Designing an antibody Fv against an archaeal CopG-family ribbon-helix-helix protein

Target sequence: MSKKSVSLRLKEATLDYLTQKAEAENLSLSDVIRRLLAKAIDIDKEEKAIEMYREGKVSLGRASEIADVSIWEMEELLKERGISLQLSAESLKEGLKNIRETWKKK

Starting Fv, heavy and light variable domains: VH: QVQLLQSGAELVRPGSSVKISCKASGYTFTSSNMHWVKQRPGQGLEWIGQINPGIGTTHYNGNFRDKATLTADKSSSTAYMHLSSLTSEDSAVYFCARDVPGSLILAYWGQGTLVTVSA VL: DIQMTQSPASLSVSVGETVTITCRASENIRNYLIWYQQKQGKSPQLLVYAASNLVDGVPSRFSGSGSGTQYSLKINSLQSEDFGSYYCQHNLYVPLTFGAGTKLEIK

Computed backbone of the complex, before any changes:
């Protein structure tokens, strides 16, 4: 993928912060901006995945694809938000425990 | 023990509407999504949509967006499906099904409600 | 949306035979695949989840397998109580979609 130019205006305080950060890290202003945008995009994907999972629209596997993380990382993101989930075959078996009764009578 | 008890069979005329109920017991009603599934006689299963009774959000199969409306009443632990502008193509058995939280696994099914649309 | 293609549409088989039902998804569903059994006049009943996990109480003659876009349900040594219809379904994301079903009839 090629890089493309975009122009935007920043508040002076925002630009001052970014410039100081670039100096402290021995990076160009553009490099600092790109890194912070990449991080913000990662957070945005994770928040979208968490919300879709909470709403019941996606499985854990699909949530991890939306967030662009591993299944294990997706589980950790959900745990950090207090979302209880079916993390293993044992946990799913517990959630399915009552369905066993329908098979016993057949 | 989880139980989903649906309202009784309906015989209705074309152009009318019907509201089917699904009363849940044996679990916390708001802990999982309720799904609705259509099965025409001798035909397969078609997912209609889902409702999250805790936050009220819905998602519909595009084929049913102008046909079905899903609601839930937390105080009675009952989910409802309203079907409008009925035609003979709507004659079917309609199931409610509860998923396992966090999984989209339709593990627990109601007994089905037969809707017959007859002129 | 994911399309599920199930085959065969029907089978006429004898008790004791081994049958295999197949299901193909239009995209990789990462083992988010469910099998249901439905007896005539009854609601569907969960048989297999996560492609290969049998619900407790399901007879061991049933087994699920597959990965990616191709999945199978196998019934070894068919019993008379196994007749009915079988459906696959993906559970990766909404909308949920089902295969067209396989009607298993006793010969």
């Amino acid at each position: 993928m090629s890089k493309k130019s975009v122009s935007l205006r920043l508040k002076e305080a925002t630009l001052d912060y970014l410039t100081q950060k670039a100096e402290a890290e021995n990076l160009s202003l553009s490099d600092v901006i790109r890194r912070l945008l990449a991080k913000a995009i990662d957070i945005d994907k994770e928040e979208k995945a968490i919300e879709m999972y909470r709403e019941g629209k996606v499985s854990l596997g699909r949530a991890s694809e939306i967030a662009d993380v591993s299944i294990w990382e997706m589980e950790e993101l959900l745990k950090e938000r207090g979302i209880s989930l079916q993390l293993s075959a044992e946990s799913l078996k517990e959630g399915l425990k009552n369905i066993r009764e329908t098979w016993k009578k057949k | 023990q989880v139980q989903l008890l649906q309202s009784g069979a309906e015989l209705v005329r074309p152009g009318s509407s019907v509201k089917i109920s699904c009363k849940a017991s044996g679990y916390t009603f708001t802990s999982s999504n309720m799904h609705w599934v259509k099965q025409r006689p001798g035909q397969g299963l078609e997912w209609i949509g889902q409702i999250n009774p805790g936050i009220g959000t819905t998602h519909y199969n595009g084929n049913f967006r102008d046909k079905a409306t899903l609601t839930a009443d937390k105080s009675s632990s009952t989910a409802y499906m309203h079907l409008s502008s009925l035609t003979s193509e709507d004659s079917a058995v309609y199931f409610c099904a509860r998923d396992v939280p966090g999984s989209l696994i339709l593990a627990y099914w109601g007994q089905g409600t037969l809707v017959t649309v007859s002129a | 949306d994911i399309q599920m293609t199930q085959s065969p549409a029907s089978l006429s088989v004898s008790v004791g035979e081994t049958v295999t039902i197949t299901c193909r998804a239009s995209e990789n569903i990462r083992n988010y695949l469910i099998w249901y059994q439905q007896k005539q006049g009854k609601s569907p009943q969960l048989l297999v989840y996560a492609a290969s996990n049998l619900v407790d109480g399901v007879p061991s003659r049933f087994s699920g397998s597959g990965s990616g876009t191709q999945y199978s349900l196998k019934i070894n040594s068919l019993q008379s109580e196994d007749f009915g219809s079988y459906y696959c379904q993906h559970n990766l994301y909404v909308p949920l979609t089902f295969g067209a079903g396989t009607k298993l009839e006793i010969k």

Residues are numbered sequentially along each chain, and those of the antibody are labeled heavy or light. All structures and binding outcomes here were predicted by computation, and none was measured in an assay.

The site had two parts. The target's G56–S59 loop and its flanking helices met the heavy CDRs, CDR-L1 and CDR-L3, often through backbone hydrogen bonds. The target's C-terminal helix, bearing L96, I99 and W103, lay against CDR-H3, CDR-L2 and the light framework. Each trial was built on and compared with the parent, the best design up to that point.

Trial 1. With heavy L104E applied, binding was predicted to weaken greatly. In the parent, this CDR-H3 leucine packed against target V58. The variant could not be placed reliably on the target, so its contacts were unknown. Burying a carboxylate beside a valine would cost hydration with no opposite charge in return, a plausible reason for the loss.

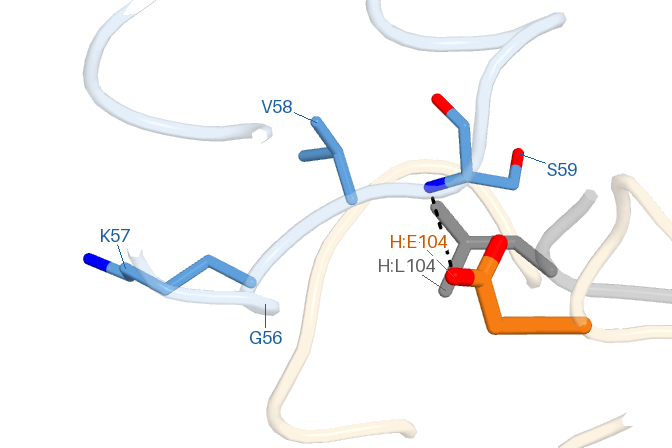
Heavy L104E is shown by target G56, K57, V58 and S59, with the old side chain gray, the new one orange and target residues blue. Here and below, any dashes link polar atoms that lie close in one sampled model; the text counts only contacts that most of the models share.

Trial 2. Introduced into the binder, light Y32H gave a lower predicted affinity. The CDR-L1 tyrosine had rested on target S59 and G61 and hydrogen-bonded to the G61 backbone. The variant's binding geometry was uncertain. Glycine leaves the backbone exposed to a flat ring, and the shorter histidine may have been unable to both cover that surface and reach the bond.

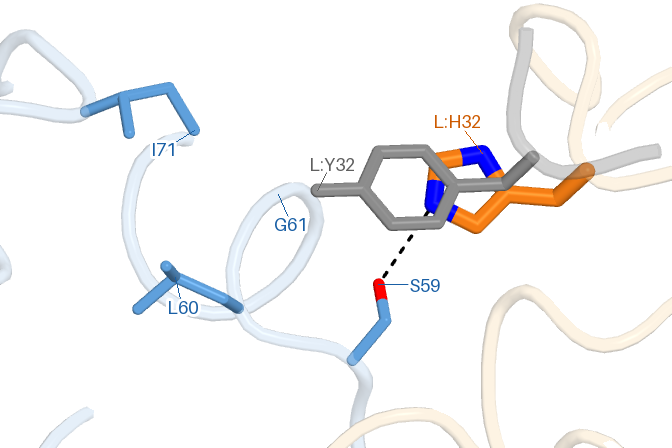
Light Y32H is shown with target S59, L60, G61 and I71.

Trial 3. Modeling suggested that light R30K/Y93F loosened binding relative to the parent. Light R30, in CDR-L1, had bonded to the target's G61 backbone and formed a salt bridge with its E65, while light Y93, in CDR-L3, lay on target V58 and R62. These conservative mutations kept the charge and the ring but removed the guanidinium and the hydroxyl. No dependable complex emerged, and either could have been responsible.

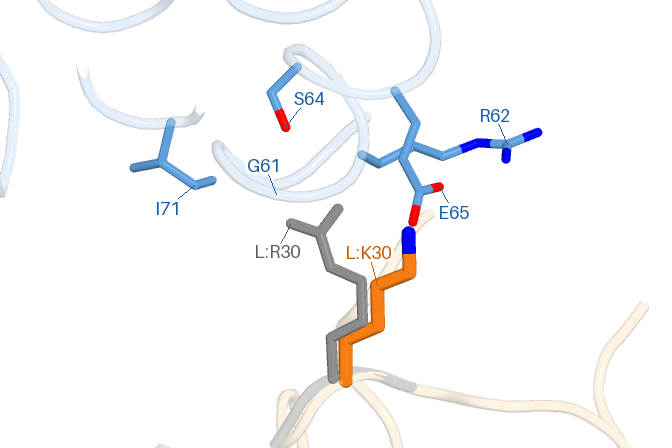
Light R30K, laid onto the parent's pose, is shown near target G61, R62, S64 and E65.

Trial 4. Heavy V100T with light Y32S was likely a poorer binder than the parent. Heavy V100, in CDR-H3, had touched G95 and L96 on the target helix. Threonine put a hydroxyl into that nonpolar contact, while serine removed the ring covering target S59 and G61. Both were plausible costs, but the pose was unresolved and their effects could not be separated.

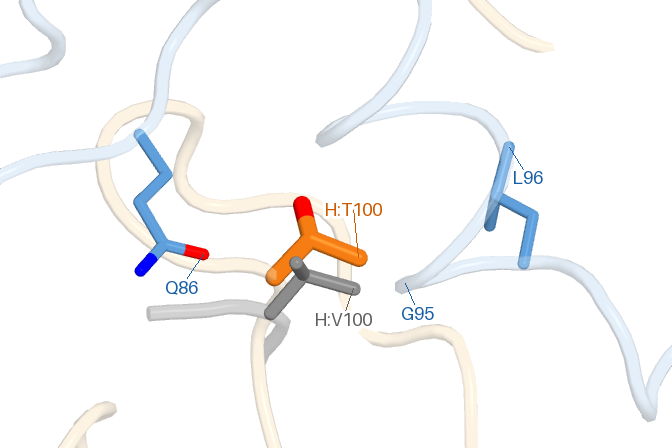
Heavy V100T is shown with target Q86, G95 and L96.

Trial 5. Owing to light R30Y/Y32M, the complex was predicted to weaken, and again its geometry was uncertain. Tyrosine at light 30 could not keep the salt bridge to target E65, and methionine at light 32 had no hydroxyl for the target's G61 backbone. Every replacement of light Y32 had now accompanied a loss, although only histidine was tested alone.

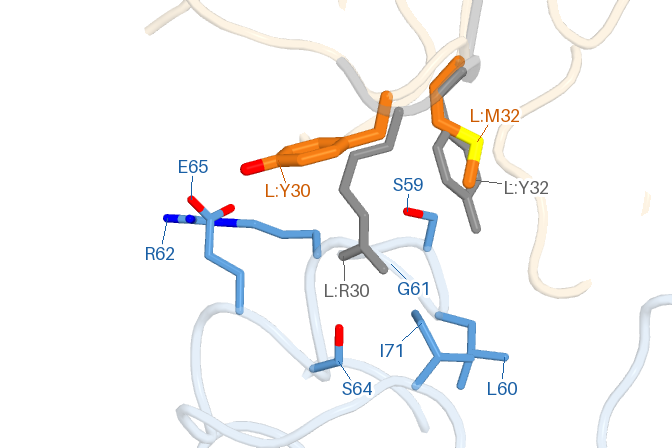
Light R30Y/Y32M is shown with target S59, G61, R62 and E65.

Trial 6. When light R30Y/Y49K was applied, predicted binding stayed about the same. Light Y30 packed on target R62 in place of arginine's contacts with G61 and E65. In the framework, light 49 traded packing on target L96 for a salt bridge with target E90. Elsewhere, heavy N33 bonded to target Q86 and light Y32 lost its backbone bond. Gains apparently offset losses, so light R30 was dispensable in this setting. The parent was kept.

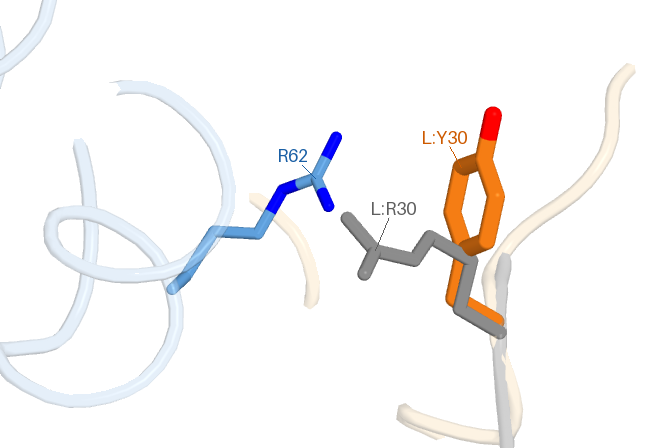
Light R30Y is shown by target R62, with the old binder laid onto the new pose.

Trial 7. Light N91A compromised the predicted affinity. This CDR-L3 asparagine had only grazed target S59, and the variant had no trustworthy pose, so the contacts did not explain the result. The side chain may have supported the conformation of its own loop.

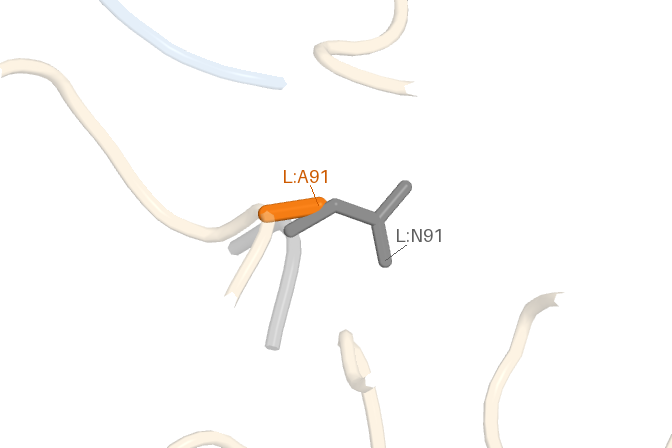
Light N91A is shown, with no target residue near enough to draw.

Trial 8. The modeled complex suggested that heavy S103R tightened binding greatly. The CDR-H3 serine had scarcely reached target L92. Arginine packed against that leucine and hydrogen-bonded to the backbone of target Q86, L87 and S88, where the C-terminal helix begins. Its long aliphatic stem and hydrogen-donating tip probably suited a leucine lying beside accessible backbone. This variant became the parent.

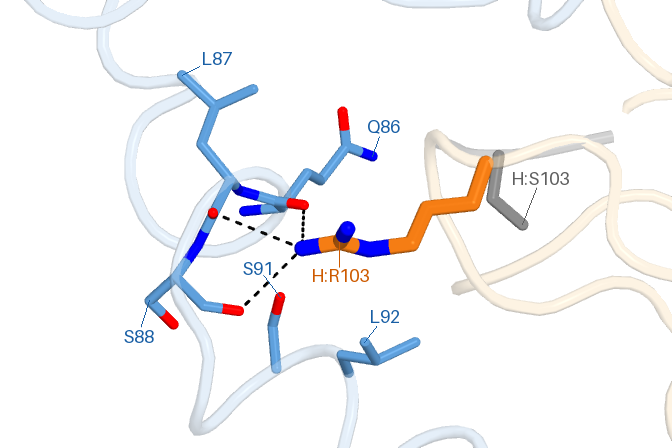
Heavy S103R is shown with target Q86, L87, S88, S91 and L92.

Trial 9. Heavy H59Y/A107F was likely a better binder than the parent. In CDR-H2, heavy 59 went from brushing target K57 to packing on it. In CDR-H3, where alanine had made only marginal contact, heavy F107 lay across target L92, G95, L96 and I99, plausibly filling the hollow over the glycine. The loop's other contacts shifted: heavy V100 moved to target S91 and L92, heavy P101 gained a backbone bond to target S88, and heavy G102 lost one to target Y53. Neither mutation was tested alone, and both were carried forward.

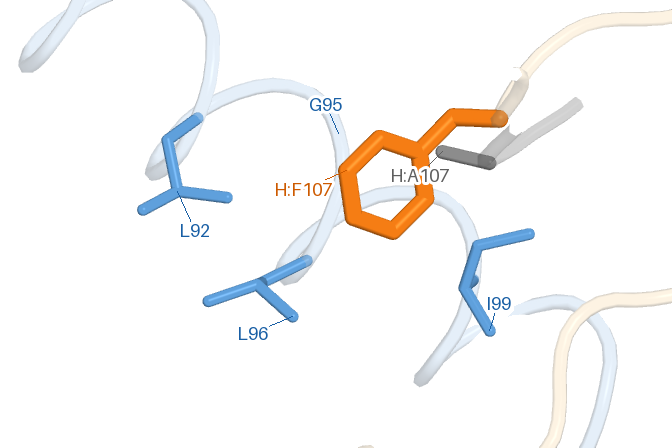
Heavy A107F is shown with target L92, G95, L96 and I99.

Trial 10. With light L92Y, the predicted complex strengthened. This CDR-L3 position kept its backbone bonds to target S59 and its packing on R62, while the tyrosine also covered target G61 and E65 and hydrogen-bonded to E65. The added reach apparently outweighed the loss of light R30's packing on E65 and heavy N52's bond to the target's E55 backbone. The mutation joined the parent.

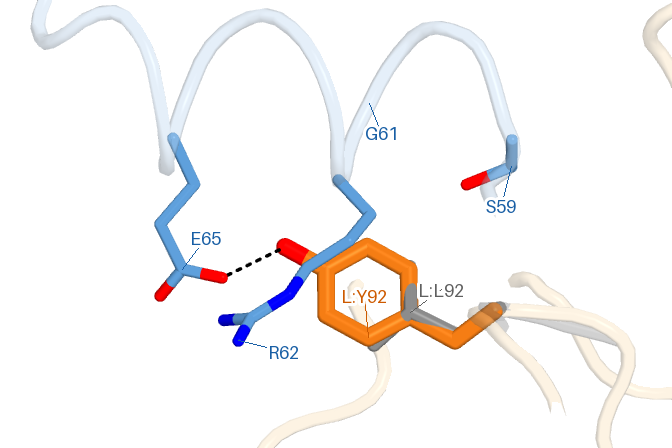
Light L92Y is shown with target S59, G61, R62 and E65.

Trial 11. When heavy L104I and light Y49A were applied, binding was expected to weaken. Isoleucine still packed on target V58, and heavy G102 regained its bond to target Y53, but light A49 lost the contact with target L96. Uncovering that leucine was the more visible cost, though a poorer fit of the beta-branched isoleucine could not be excluded.

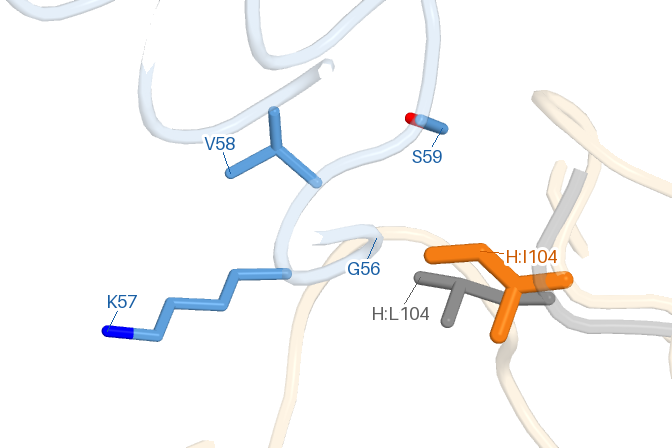
Heavy L104I is shown with target G56, K57, V58 and S59.

Trial 12. Introduced alone, heavy L104Y gave a far lower predicted affinity. Where leucine had packed on target V58, tyrosine spread over G56, V58 and S59 and bonded to the loop's backbone. However, heavy N33 lost its bond to the target's E55 backbone, and heavy P101 left target S91. The larger ring may have displaced its neighbors, a reminder that extra contacts at one position can accompany a poorer interface overall.

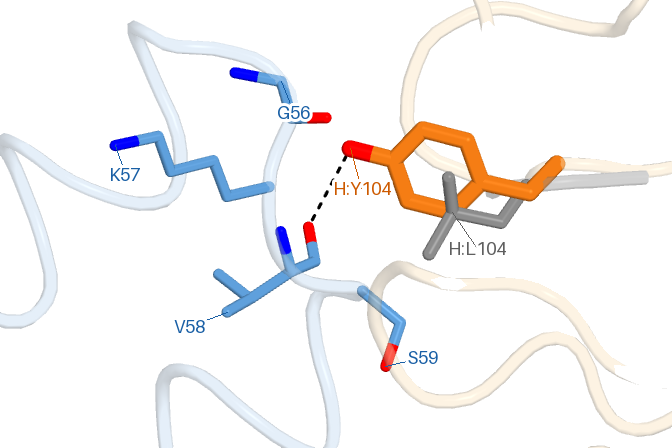
Heavy L104Y is shown with target G56, K57, V58 and S59.

Trial 13. The model suggested that heavy F107L with light Y93R loosened binding. Leucine touched target G95 and I99, as phenylalanine did in this parent, and arginine kept tyrosine's contacts with target V58 and R62. Light R93, however, brought a positive charge close to target R62. Repulsion, thinner coverage of the helix by leucine, or both could have accounted for the loss.

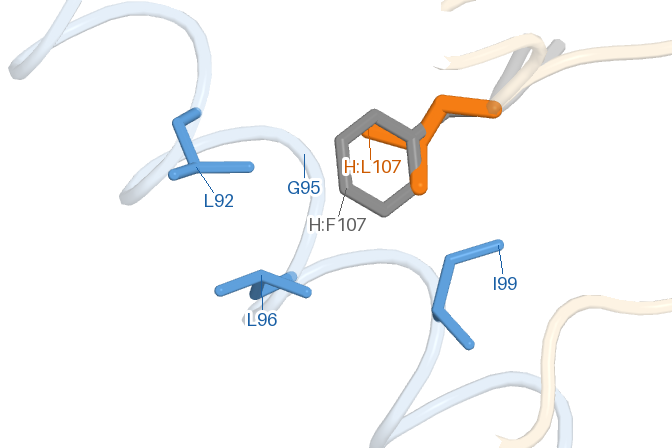
Heavy F107L is shown with target L92, G95, L96 and I99.

Trial 14. Heavy R103N with light Y92D was likely a much poorer binder than the parent. The short asparagine lost arginine's hydrogen bond to target S88 and hardly met target L92. Light D92 kept the backbone bonds to target S59 but gave up G61 and E65. Both it and light E27 formed salt bridges with target R62, yet these did not compensate, perhaps because exposed ion pairs gain little over hydration.

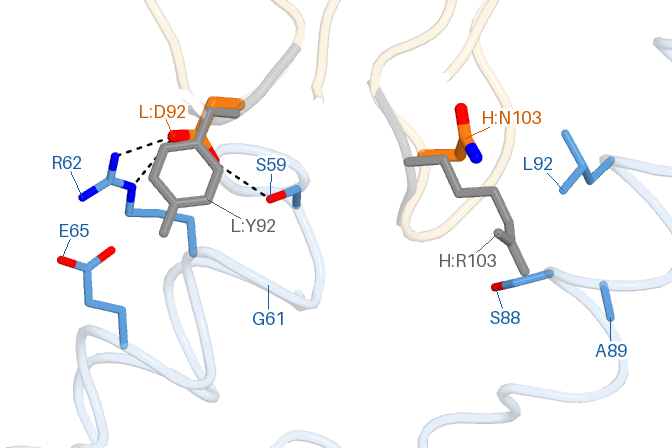
Heavy R103N and light Y92D are shown with target S59, R62, E65, S88 and L92.

Trial 15. After light N91T, the complex was predicted to hold about as well as before, and the parent was retained. Threonine, like asparagine, only skimmed target S59. Since alanine had fared worse, a somewhat larger, polar side chain may have helped shape CDR-L3, although the two trials had different parents.

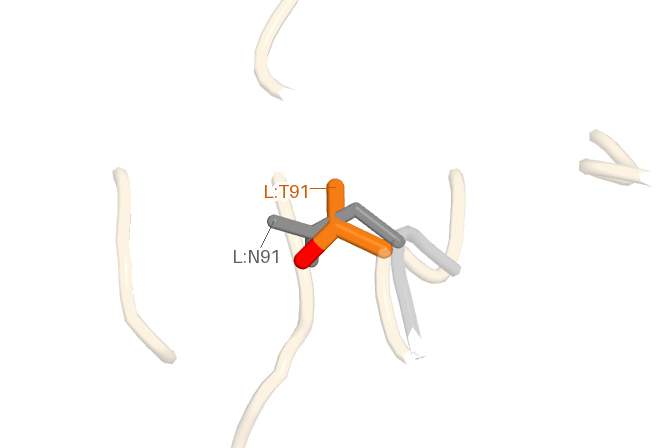
Light N91T is shown, with no target residue within drawing distance.

Trial 16. With heavy V100F and light V55Y applied, predicted binding weakened sharply. In CDR-L2, valine had touched target I99, whereas tyrosine also packed on L96 and R100 and bonded to their backbone. Heavy 100 shifted from target S91 and L92 to L92 and G95. Heavy P101 lost its hold on target S88 and S91, and heavy R103 exchanged its S88 bond for backbone bonds to target Q86 and L87. The added bulk may have unseated CDR-H3, but neither ring could be blamed individually.

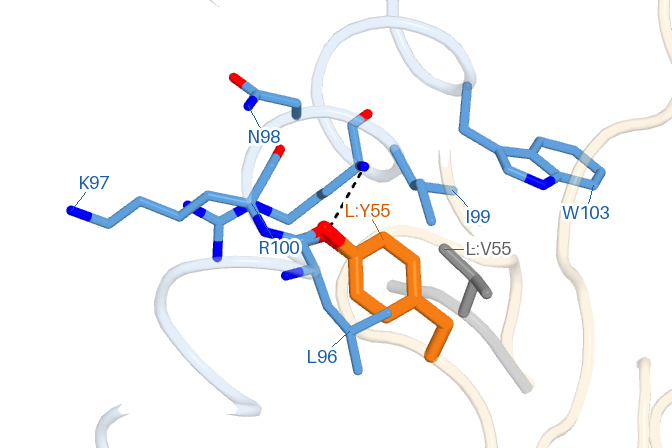
Light V55Y is shown with target L96, K97, I99, R100 and W103.

Trial 17. Introduced into CDR-L2, light D56Y left the predicted affinity essentially conserved. Aspartate had packed on target R100 without a salt bridge, and tyrosine kept that contact while also reaching target L96. The position seemed tolerant, but the extra packing brought no clear benefit and was not adopted.

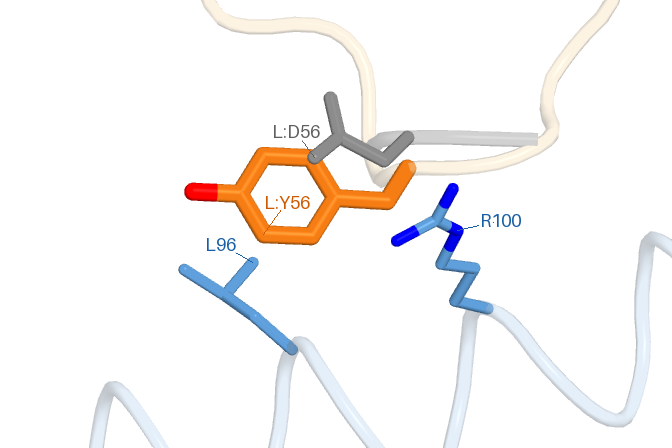
Light D56Y is shown with target L96 and R100.

The best design was therefore that of trial 10, carrying heavy H59Y/S103R/A107F and light L92Y. It had a confidently modeled interface and was predicted to bind far better than the starting Fv.

Final sequences: VH: QVQLLQSGAELVRPGSSVKISCKASGYTFTSSNMHWVKQRPGQGLEWIGQINPGIGTTYYNGNFRDKATLTADKSSSTAYMHLSSLTSEDSAVYFCARDVPGRLILFYWGQGTLVTVSA VL: DIQMTQSPASLSVSVGETVTITCRASENIRNYLIWYQQKQGKSPQLLVYAASNLVDGVPSRFSGSGSGTQYSLKINSLQSEDFGSYYCQHNYYVPLTFGAGTKLEIK

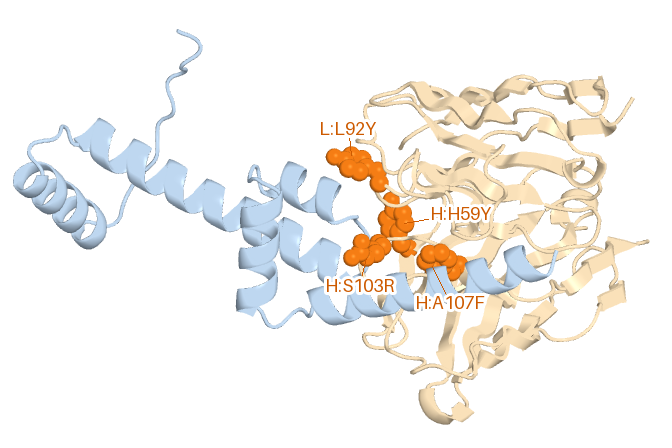
The whole final complex is shown with the target pale blue, the binder pale orange and side chains that differ from the start as orange spheres.

Along the target's C-terminal helix, the predictions favored a long hydrogen-bond donor, arginine, at heavy 103 to reach S88 and L92. They also favored an aromatic ring at heavy 107 over G95 and I99, though the evidence came from paired mutations. Compact valines remained at heavy 100 and light 55, with light Y49 covering target L96. Light Q45, L46, L47, V58 and P59 held target W103 but were never varied.

Around the target's G56–S59 loop, the predictions favored leucine at heavy 104 against V58, tyrosines at light 32 and 92 over G61 and nearby residues, and uncharged rings at light 93 by R62 and heavy 59 by K57. Backbone hydrogen bonds from light 92 and 94 secured the loop, and light 91 accepted asparagine or threonine.

The predictions argued against charge or a large ring at heavy 104, alanine at light 91 and replacing light Y32. They also disfavored combinations that shortened heavy 103 and light 92, enlarged heavy 100 and light 55, or set a positive charge at light 93 beside target R62.